# Designing a minibinder for a DUF6916 protein

The target is a DUF6916 domain-containing protein from Roseibium alexandrii, or possibly one domain of it.

Target sequence: MTGSDTGPSGQAQEDLDLGAVSAADFQDHITAEFQIVSQHTTHPIELVSAEEKPEYHAGPGIQRTPFVLLFKVSGDFREIAGDGSEAIHKEGFGRLNRLHVTRVVPPTPASEGVFLEVCFT

Starting minibinder, 88 residues: LRVTVEAPGYETITRTKTVDPDDPNLTVNVKLTPLDDDAPEPFGLRLKTTIENEKRGLVFVFEHRPLVDEDGDARLRYNLPPDVLKGQ

Backbone model:
């Protein structure tokens, strides 16, 4: 089903399960704008990549392939509080709460701006 | 969990962490110490973080370039679902 809003534009922010999301859930949202919330600040961020890292895991019994999200901040950036209260959300996608997010250097020498990385096991 | 952080030209850092299941994320605050005066500048360092749950025989590795300030301080964060935390 494409292009359908399910009614009024109320905040249909479904809380997503941190242990159940995967890189695949993000693939259709590459280049899309998300919002990151840190305490009292909100920043627009663009999803740059969502990459599975199967080589990042050794051991039995884990079903999820480790993956890494890379976001670029769209505009002025204030420092993230880093207290475990960060959330990432987007309309039509949902909300991931209590994320830990790491600021990383730009992925290539030609890239500029502020980049945030979210690492999942 | 045992967490090991490595960077070329810097001392290896090892920490033991217990992650609260109610906040299943891992934060590691590190201060990278140069092995000698020839260590590369901290900005742009490629860090290798190894996260081990020894009781489960699980190993996770992240290679990335988190922001490291001029004093060598970095704050590294990883999101660990409860299944990874069992038996830590």
């Amino acid at each position: 089903m494409t292009g359908s809003d399910t009614g009024p534009s109320g905040q249909a922010q479904e809380d997503l399960d941190l242990g159940a999301v995967s890189a695949a859930d993000f693939q259709d949202h590459i280049t899309a704008e998300f919002q990151i919330v840190s305490q009292h600040t909100t920043h627009p961020i663009e999803l740059v990549s969502a990459e599975e890292k199967p080589e990042y895991h050794a051991g039995p019994g884990i079903q999820r392939t480790p993956f890494v999200l890379l976001f670029k901040v769209s505009g002025d950036f204030r420092e993230i509080a880093g207290d475990g209260s960060e959330a990432i959300h987007k309309e039509g996608f949902g909300r991931l709460n209590r994320l830990h997010v790491t600021r990383v250097v730009p992925p290539t020498p030609a890239s500029e701006g502020v980049f945030l990385e979210v690492c999942f096991t | 969990l045992r967490v090991t952080v490595e960077a070329p030209g810097y001392e290896t850092i090892t920490r033991t962490k217990t992650v609260d299941p109610d906040d299943p994320n891992l934060t590691v605050n590190v201060k990278l110490t140069p092995l000698d005066d020839d260590a590369p500048e901290p900005f742009g360092l490629r860090l290798k973080t190894t996260i081990e749950n020894e009781k489960r025989g699980l190993v996770f590795v992240f290679e990335h370039r988190p922001l490291v300030d001029e004093d060598g301080d970095a704050r590294l964060r990883y999101n660990l679902p409860p299944d990874v935390l069992k038996g830590q």

The site includes the target's helical Y56, its H57–P66 and R98–T108 loops, and the E117–F120 strand leading to terminal T121. Every structure and effect described here comes from computer modelling, with nothing measured. Mutations are always in the binder. Each mutant is built on the running best and compared with it, and only improvements are carried forward.

## 1. V59R and F62S

In binder strand 5, V59 pairs its backbone with target A58, while F62 rests against target Y56, V68, C119 and T121. What do arginine and serine do here?

Prediction: The mutant is a far poorer predicted binder, with no reliable placement on the target. Serine probably cannot fill the ring's largely hydrophobic site, though arginine may contribute.

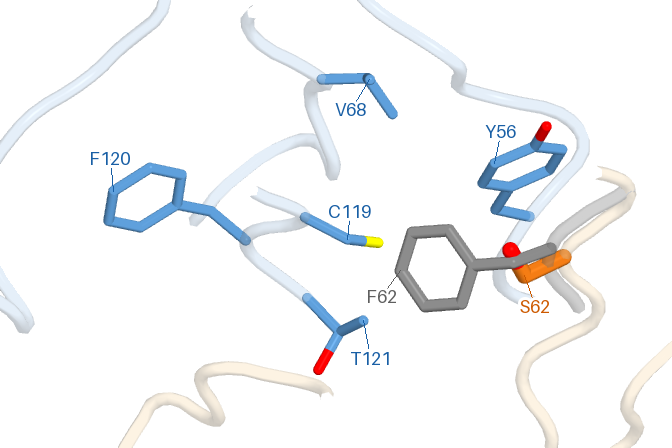
F62S beside target Y56, V68, C119, F120 and T121, with the old side chain gray, the new one orange and target residues blue. In every panel, a dashed line is a polar contact in that particular model; the description keeps to bonds found in a majority of the models.

## 2. I13V and L26W

I13, in strand 2, has no lasting target contact, and L26, in strand 3, grazes target H100. What follows from shrinking one and enlarging the other?

Prediction: The mutant is a better predicted binder and becomes the running best. Neither residue gains contacts. Binder P24 adds a backbone hydrogen bond to target H100 and binder V84 meets target T121, suggesting an indirect effect.

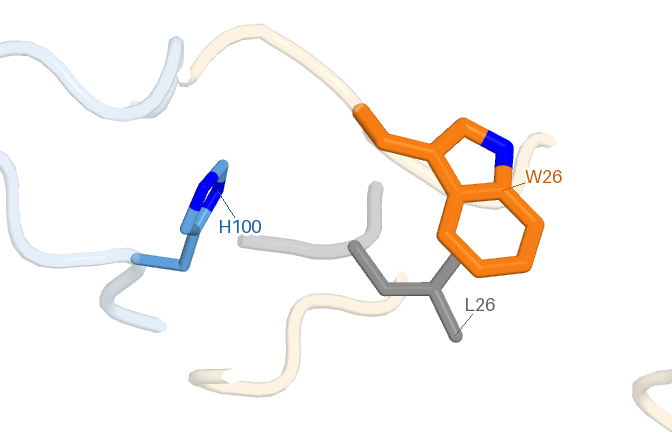
L26W near target H100.

## 3. H64V and Y78V

H64, in strand 5, hydrogen-bonds to target E117, and Y78, in strand 6, lies against target C119. Can valines stand in?

Prediction: The pair is predicted to diminish binding sharply, and no dependable pose emerges. Valine likely lacks both histidine's polar grip and tyrosine's reach.

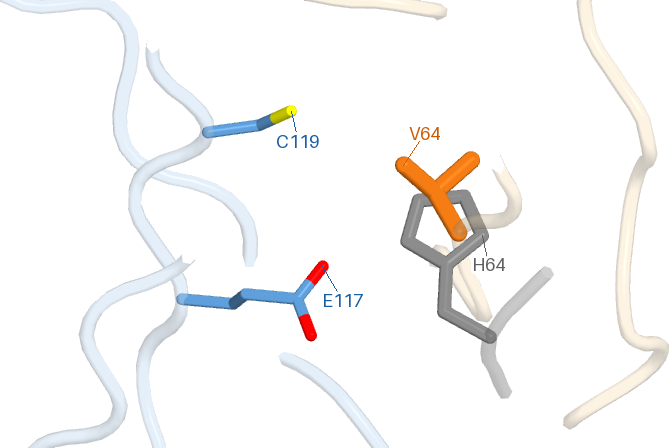
H64V near target E117 and C119.

## 4. T16D and P81A

T16, in strand 2, makes no regular target contact, while loop residue P81 touches target G19. How does this mutant fare?

Prediction: These mutations are predicted to boost binding, and both join the running best. A81 hydrogen-bonds through its backbone to target T121, although binder P24 and N79 lose some contacts. Replacing proline frees a backbone NH, a plausible explanation, but D16 could also help from outside the interface.

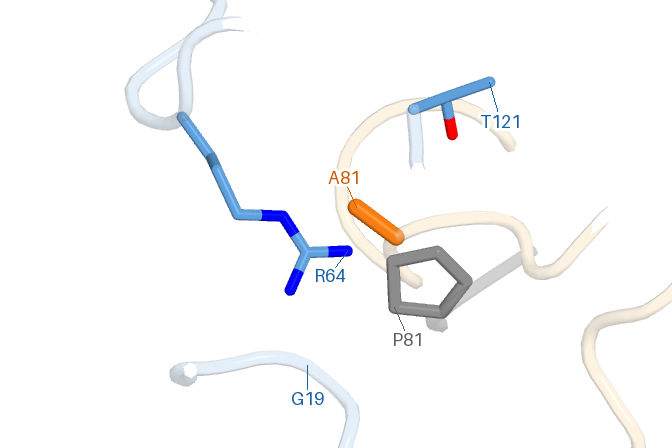
P81A with target G19, R64 and T121.

## 5. L76K and A81V

L76, in strand 6, brushes target T102, and A81 bonds to target T121. What happens with lysine and valine?

Prediction: A much poorer predicted binder results, and the pose shifts. K76 has no consistent contact, V81 sits against target H100, and binder D23 and N25 lose their links to target R98 and H100. Branching at 81 or charge at 76 may upset the fit.

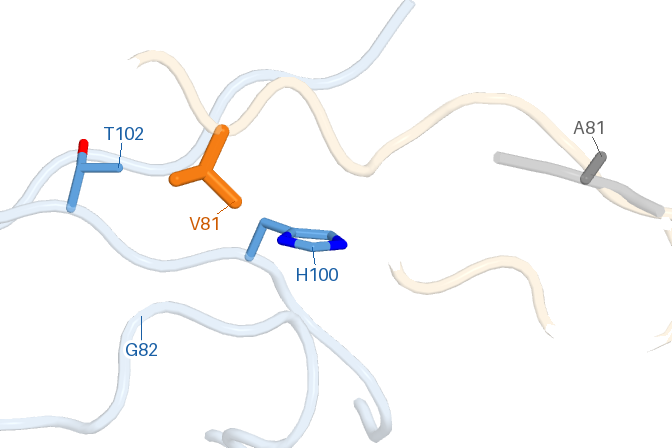
A81V with target G82, H100 and T102, the old binder overlaid on the new pose.

## 6. R75L and L80F

In strand 6, R75 lightly touches target A81, G82 and T102, while L80 leans on target T121. What do leucine and phenylalanine bring?

Prediction: This mutant is a poorer predicted binder. L75 only grazes target T102, and F80 still meets target T121. The ring finds no new partner, but the contacts leave the decline largely unexplained.

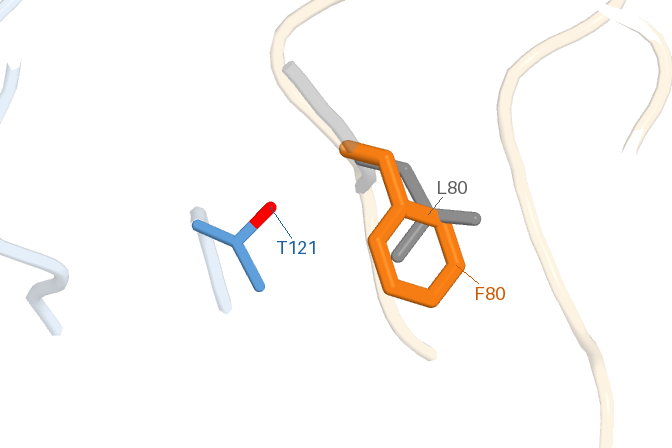
L80F against target T121.

## 7. F43W and P66Q

Both lie in binder loops: F43 contacts target V105, and P66 skims target T102–V105. How does the interface respond?

Prediction: The mutations are predicted to diminish binding greatly. W43 adds target P106 and Q66 stays peripheral, but binder L67 and R77 lose backbone bonds to target R103 and T102. Proline's rigidity may have kept this stretch aligned, or tryptophan may displace it.

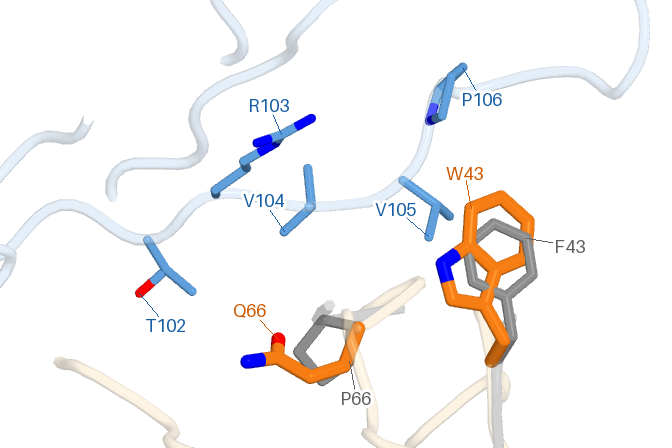
P66Q and F43W along target T102–P106.

## 8. F60V and R77H

F60, in strand 5, contacts target H57, I62, P66 and T121. R77, in strand 6, bonds to target G82, H100 and T102 and forms a salt bridge with target E86. What do shorter side chains do?

Prediction: The outcome is a poorer predicted binder. V60 loses target H57 and I62. H77 keeps its packing and backbone bond to target T102 but drops the other polar links. Both probably lack reach, and histidine is usually uncharged.

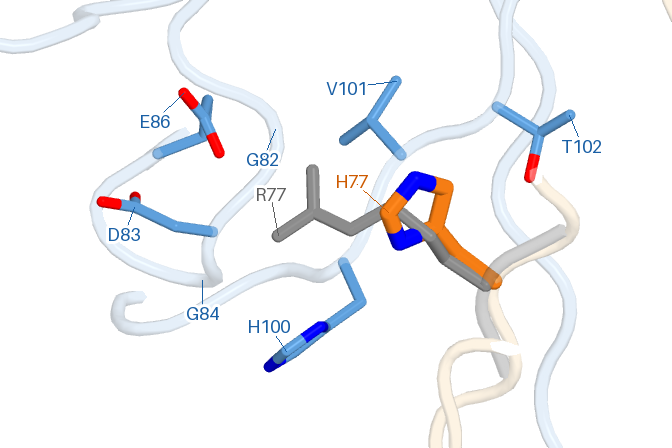
R77H among target G82, E86, H100, V101 and T102.

## 9. F60Y and R75Y

F60 nestles among target H57, I62, P66 and T121, while R75 skirts target G82. What is the effect of tyrosine at both positions?

Prediction: Together they are predicted to diminish binding steeply, leaving the placement uncertain. An added hydroxyl at 60 or a ring at 75 could be responsible, but there are no reliable contacts to judge by.

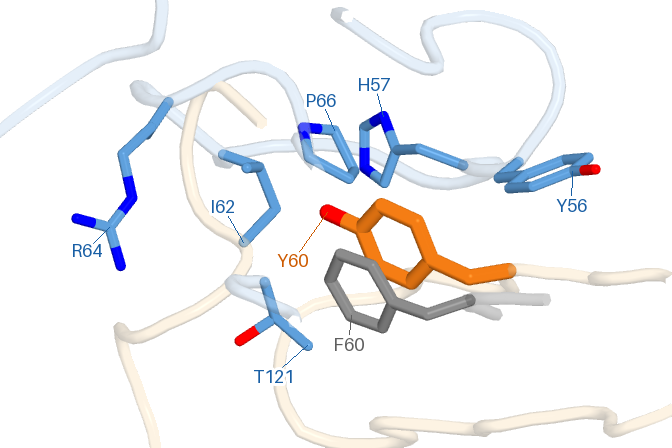
F60Y near target H57, I62, P66 and T121, the mutant overlaid on the earlier pose.

## 10. F60Y and N79S

F60 again becomes tyrosine. N79, in strand 6, pairs its backbone with target C119 and T121, while its amide bonds to the backbones of target H100 and C119. How does this combination compare?

Prediction: It is a much poorer predicted binder. Y60 loses target I62, and S79 keeps the backbone pairing without the side-chain bonds. Serine is probably too short, although tyrosine remains suspect too.

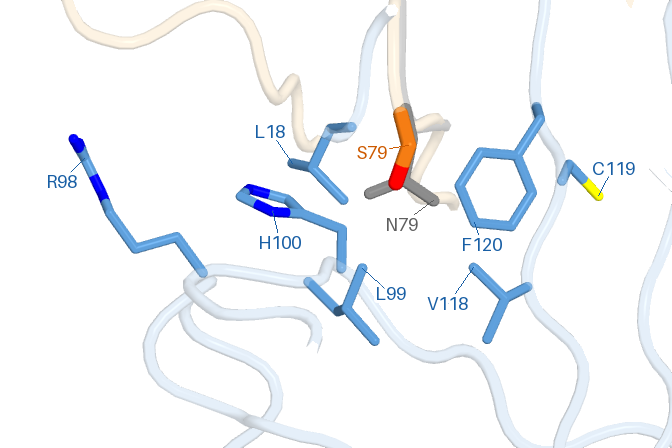
N79S near target H100, C119 and F120.

## 11. N25Q and V84A

N25, in strand 3, hydrogen-bonds to target H100, and loop residue V84 brushes target I62 and T121. What comes of these conservative swaps?

Prediction: They are predicted to diminish binding substantially. Q25 keeps target H100 and adds a bond to the backbone of target R98, while A84 only grazes target T121. These contacts do not account for so large a drop.

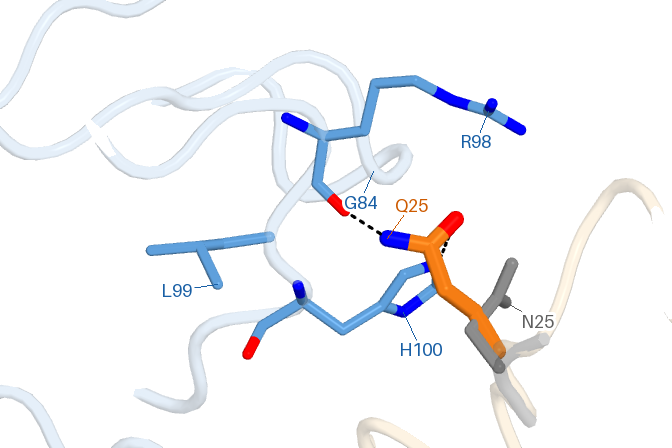
N25Q beside target R98, L99 and H100.

## 12. L58F and V59L

In strand 5, L58 covers target G59, P60 and I62, and V59 pairs with target A58. How do larger hydrophobic residues perform?

Prediction: The mutant is a far poorer predicted binder. F58 retains only target I62, and L59 loses the backbone pairing. The ring may fit this loop badly, and valine generally suits strands better than leucine.

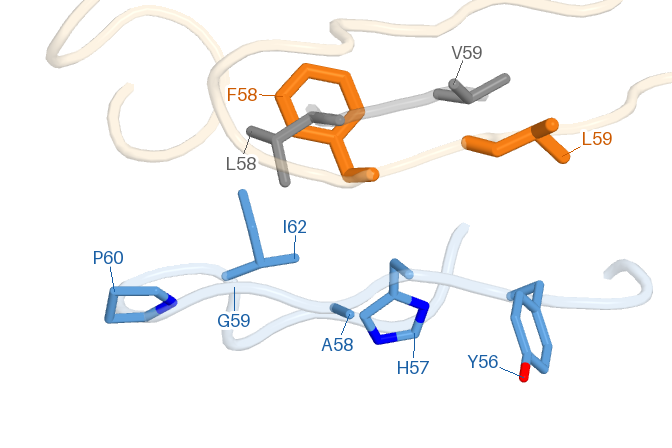
L58F and V59L along target Y56–P60 and I62.

## 13. D23G and V84L

In the binder's loops, D23 forms a salt bridge with target R98, and V84 lightly touches target I62 and T121. What do glycine and leucine change?

Prediction: The pair is predicted to diminish binding. G23 reaches target R98 through its backbone, and L84 packs against target T121 while binder L80 loses that contact. The missing charge is a plausible cause.

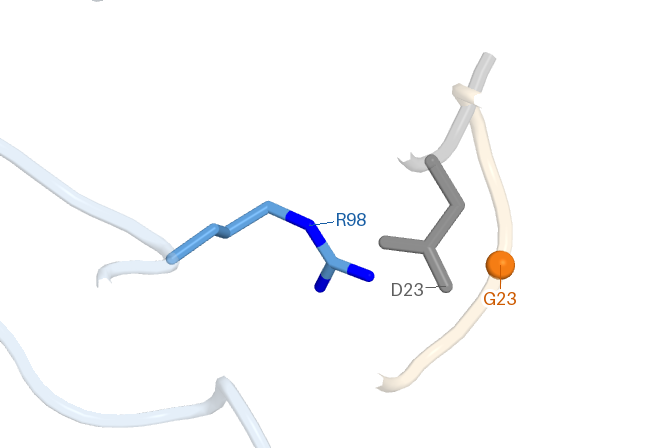
D23G next to target R98.

## 14. V61L and E63P

In strand 5, V61 pairs its backbone with target Y56, which E63 grazes. How does the strand respond to leucine and proline?

Prediction: A much poorer predicted binder emerges. L61 touches target Y56 without the backbone bond, and P63 has no lasting contact. Proline lacks a backbone NH and may distort the strand.

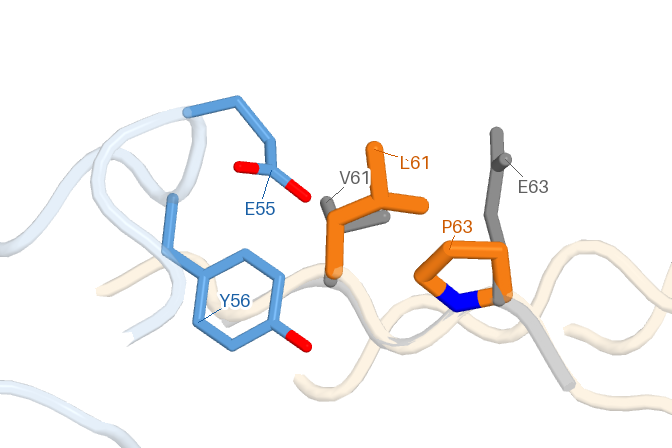
V61L and E63P near target E55 and Y56.

## 15. L58N and L80Q

L58 rests on target G59, P60 and I62, and L80 on target T121. What happens when both turn polar?

Prediction: This is predicted to diminish binding severely. Both amides make only glancing contacts, and binder L67 and R77 lose backbone bonds to target R103 and T102. These spots seem to need leucine's nonpolar packing.

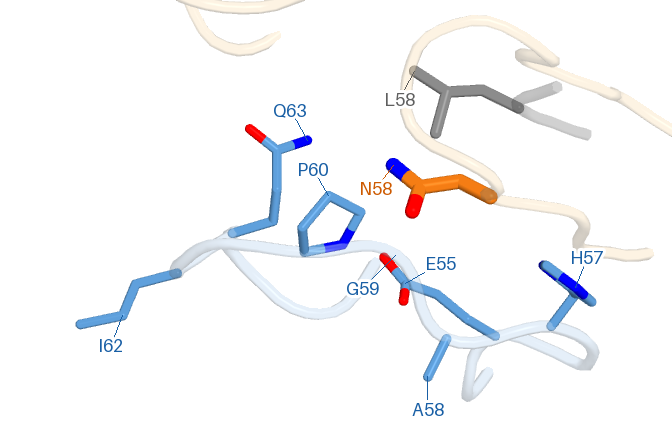
L58N near target H57, G59, P60, I62 and Q63.

## 16. E6R and W26L

Neither E6, in strand 1, nor W26 now touches the target consistently. What results from reversing one's charge and restoring the other to leucine?

Prediction: The mutant is a better predicted binder and takes over as the running best. Neither new residue holds a target contact, so the interface offers no explanation. Tryptophan's removal also cautions against crediting it for mutant 2.

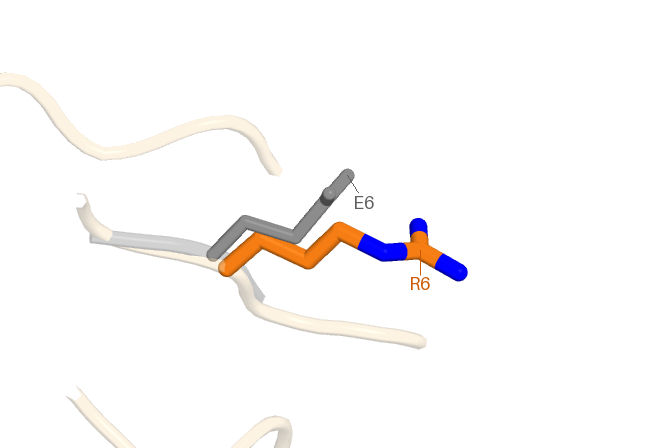
E6R, with no target residue close enough to draw.

## 17. D23I and D83A

Binder D23 forms a salt bridge with target R98, and binder loop residue D83 bonds to the backbone of target Q63. What does removing both carboxylates do?

Prediction: It is predicted to diminish binding markedly. I23 merely brushes target R98, and A83 loses contact. Nonpolar side chains cannot supply these bonds, which likely explains the decline.

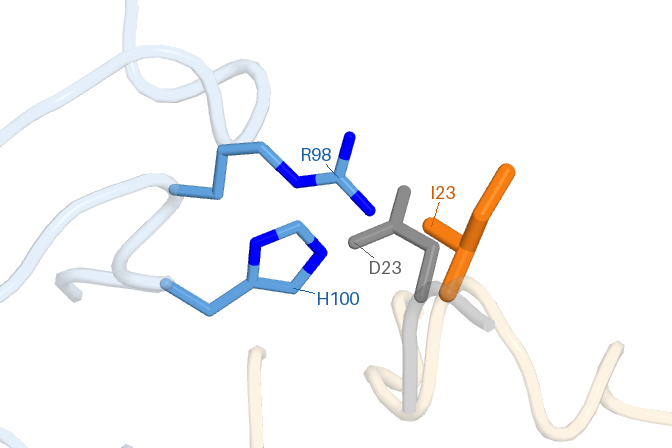
D23I near target R98 and H100.

## 18. R65I and N79D

Loop residue R65 pairs with target V105 and bonds to the backbones of target P106 and P107. N79's amide bonds to target H100 and C119. Can isoleucine and aspartate substitute?

Prediction: The mutant is a far poorer predicted binder. Both keep their backbone pairing, but I65 loses target P106 and P107, and D79 loses the side-chain bond to target C119. Neither side chain normally donates hydrogen bonds, a likely reason.

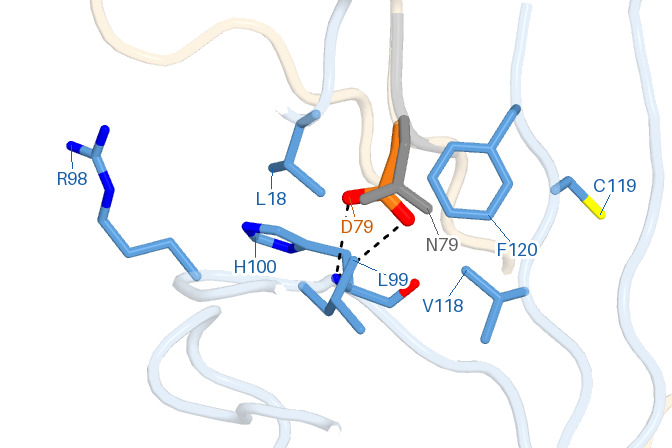
N79D near target L99, H100, C119 and F120.

## The resulting design

The overall best is mutant 16, which carries E6R, I13V, T16D and P81A. It is a far better predicted binder than the start, with a confidently modelled interface.

Final sequence: LRVTVRAPGYETVTRDKTVDPDDPNLTVNVKLTPLDDDAPEPFGLRLKTTIENEKRGLVFVFEHRPLVDEDGDARLRYNLAPDVLKGQ

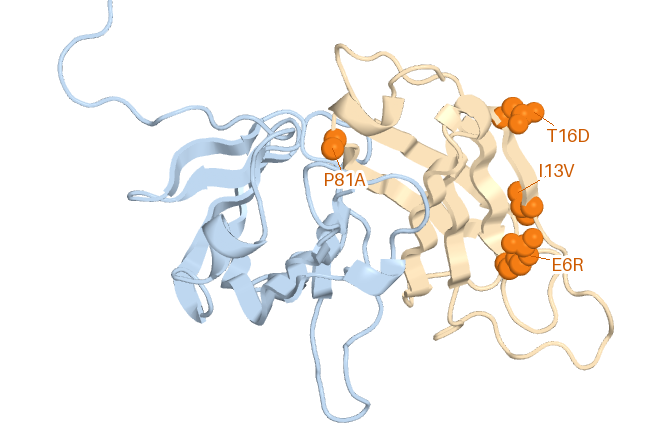
The final complex, with the target pale blue, the binder pale orange and side chains that differ from the start as orange spheres.

## What this target wants

The predictions favor backbone pairing from binder 59 and 61 to target A58 and Y56, from binder 65 and 67 to target V105 and R103, and from binder 79 to target C119 and T121. Around that framework they favor nonpolar packing by binder L58, F60, F62 and L80, with Y78 against target C119 and a small alanine at 81.

The preferred polar groups are binder D23 facing target R98, H64 facing target E117, and R77 facing target E86. Binder R65, N79 and D83 supply side-chain bonds to the target's backbone.

The modelling argues against shrinking the aromatic residues, making the leucines polar, putting proline in strand 5, or stripping away those charges and hydrogen-bond donors. Because mutations came in pairs, each single-position preference remains an inference.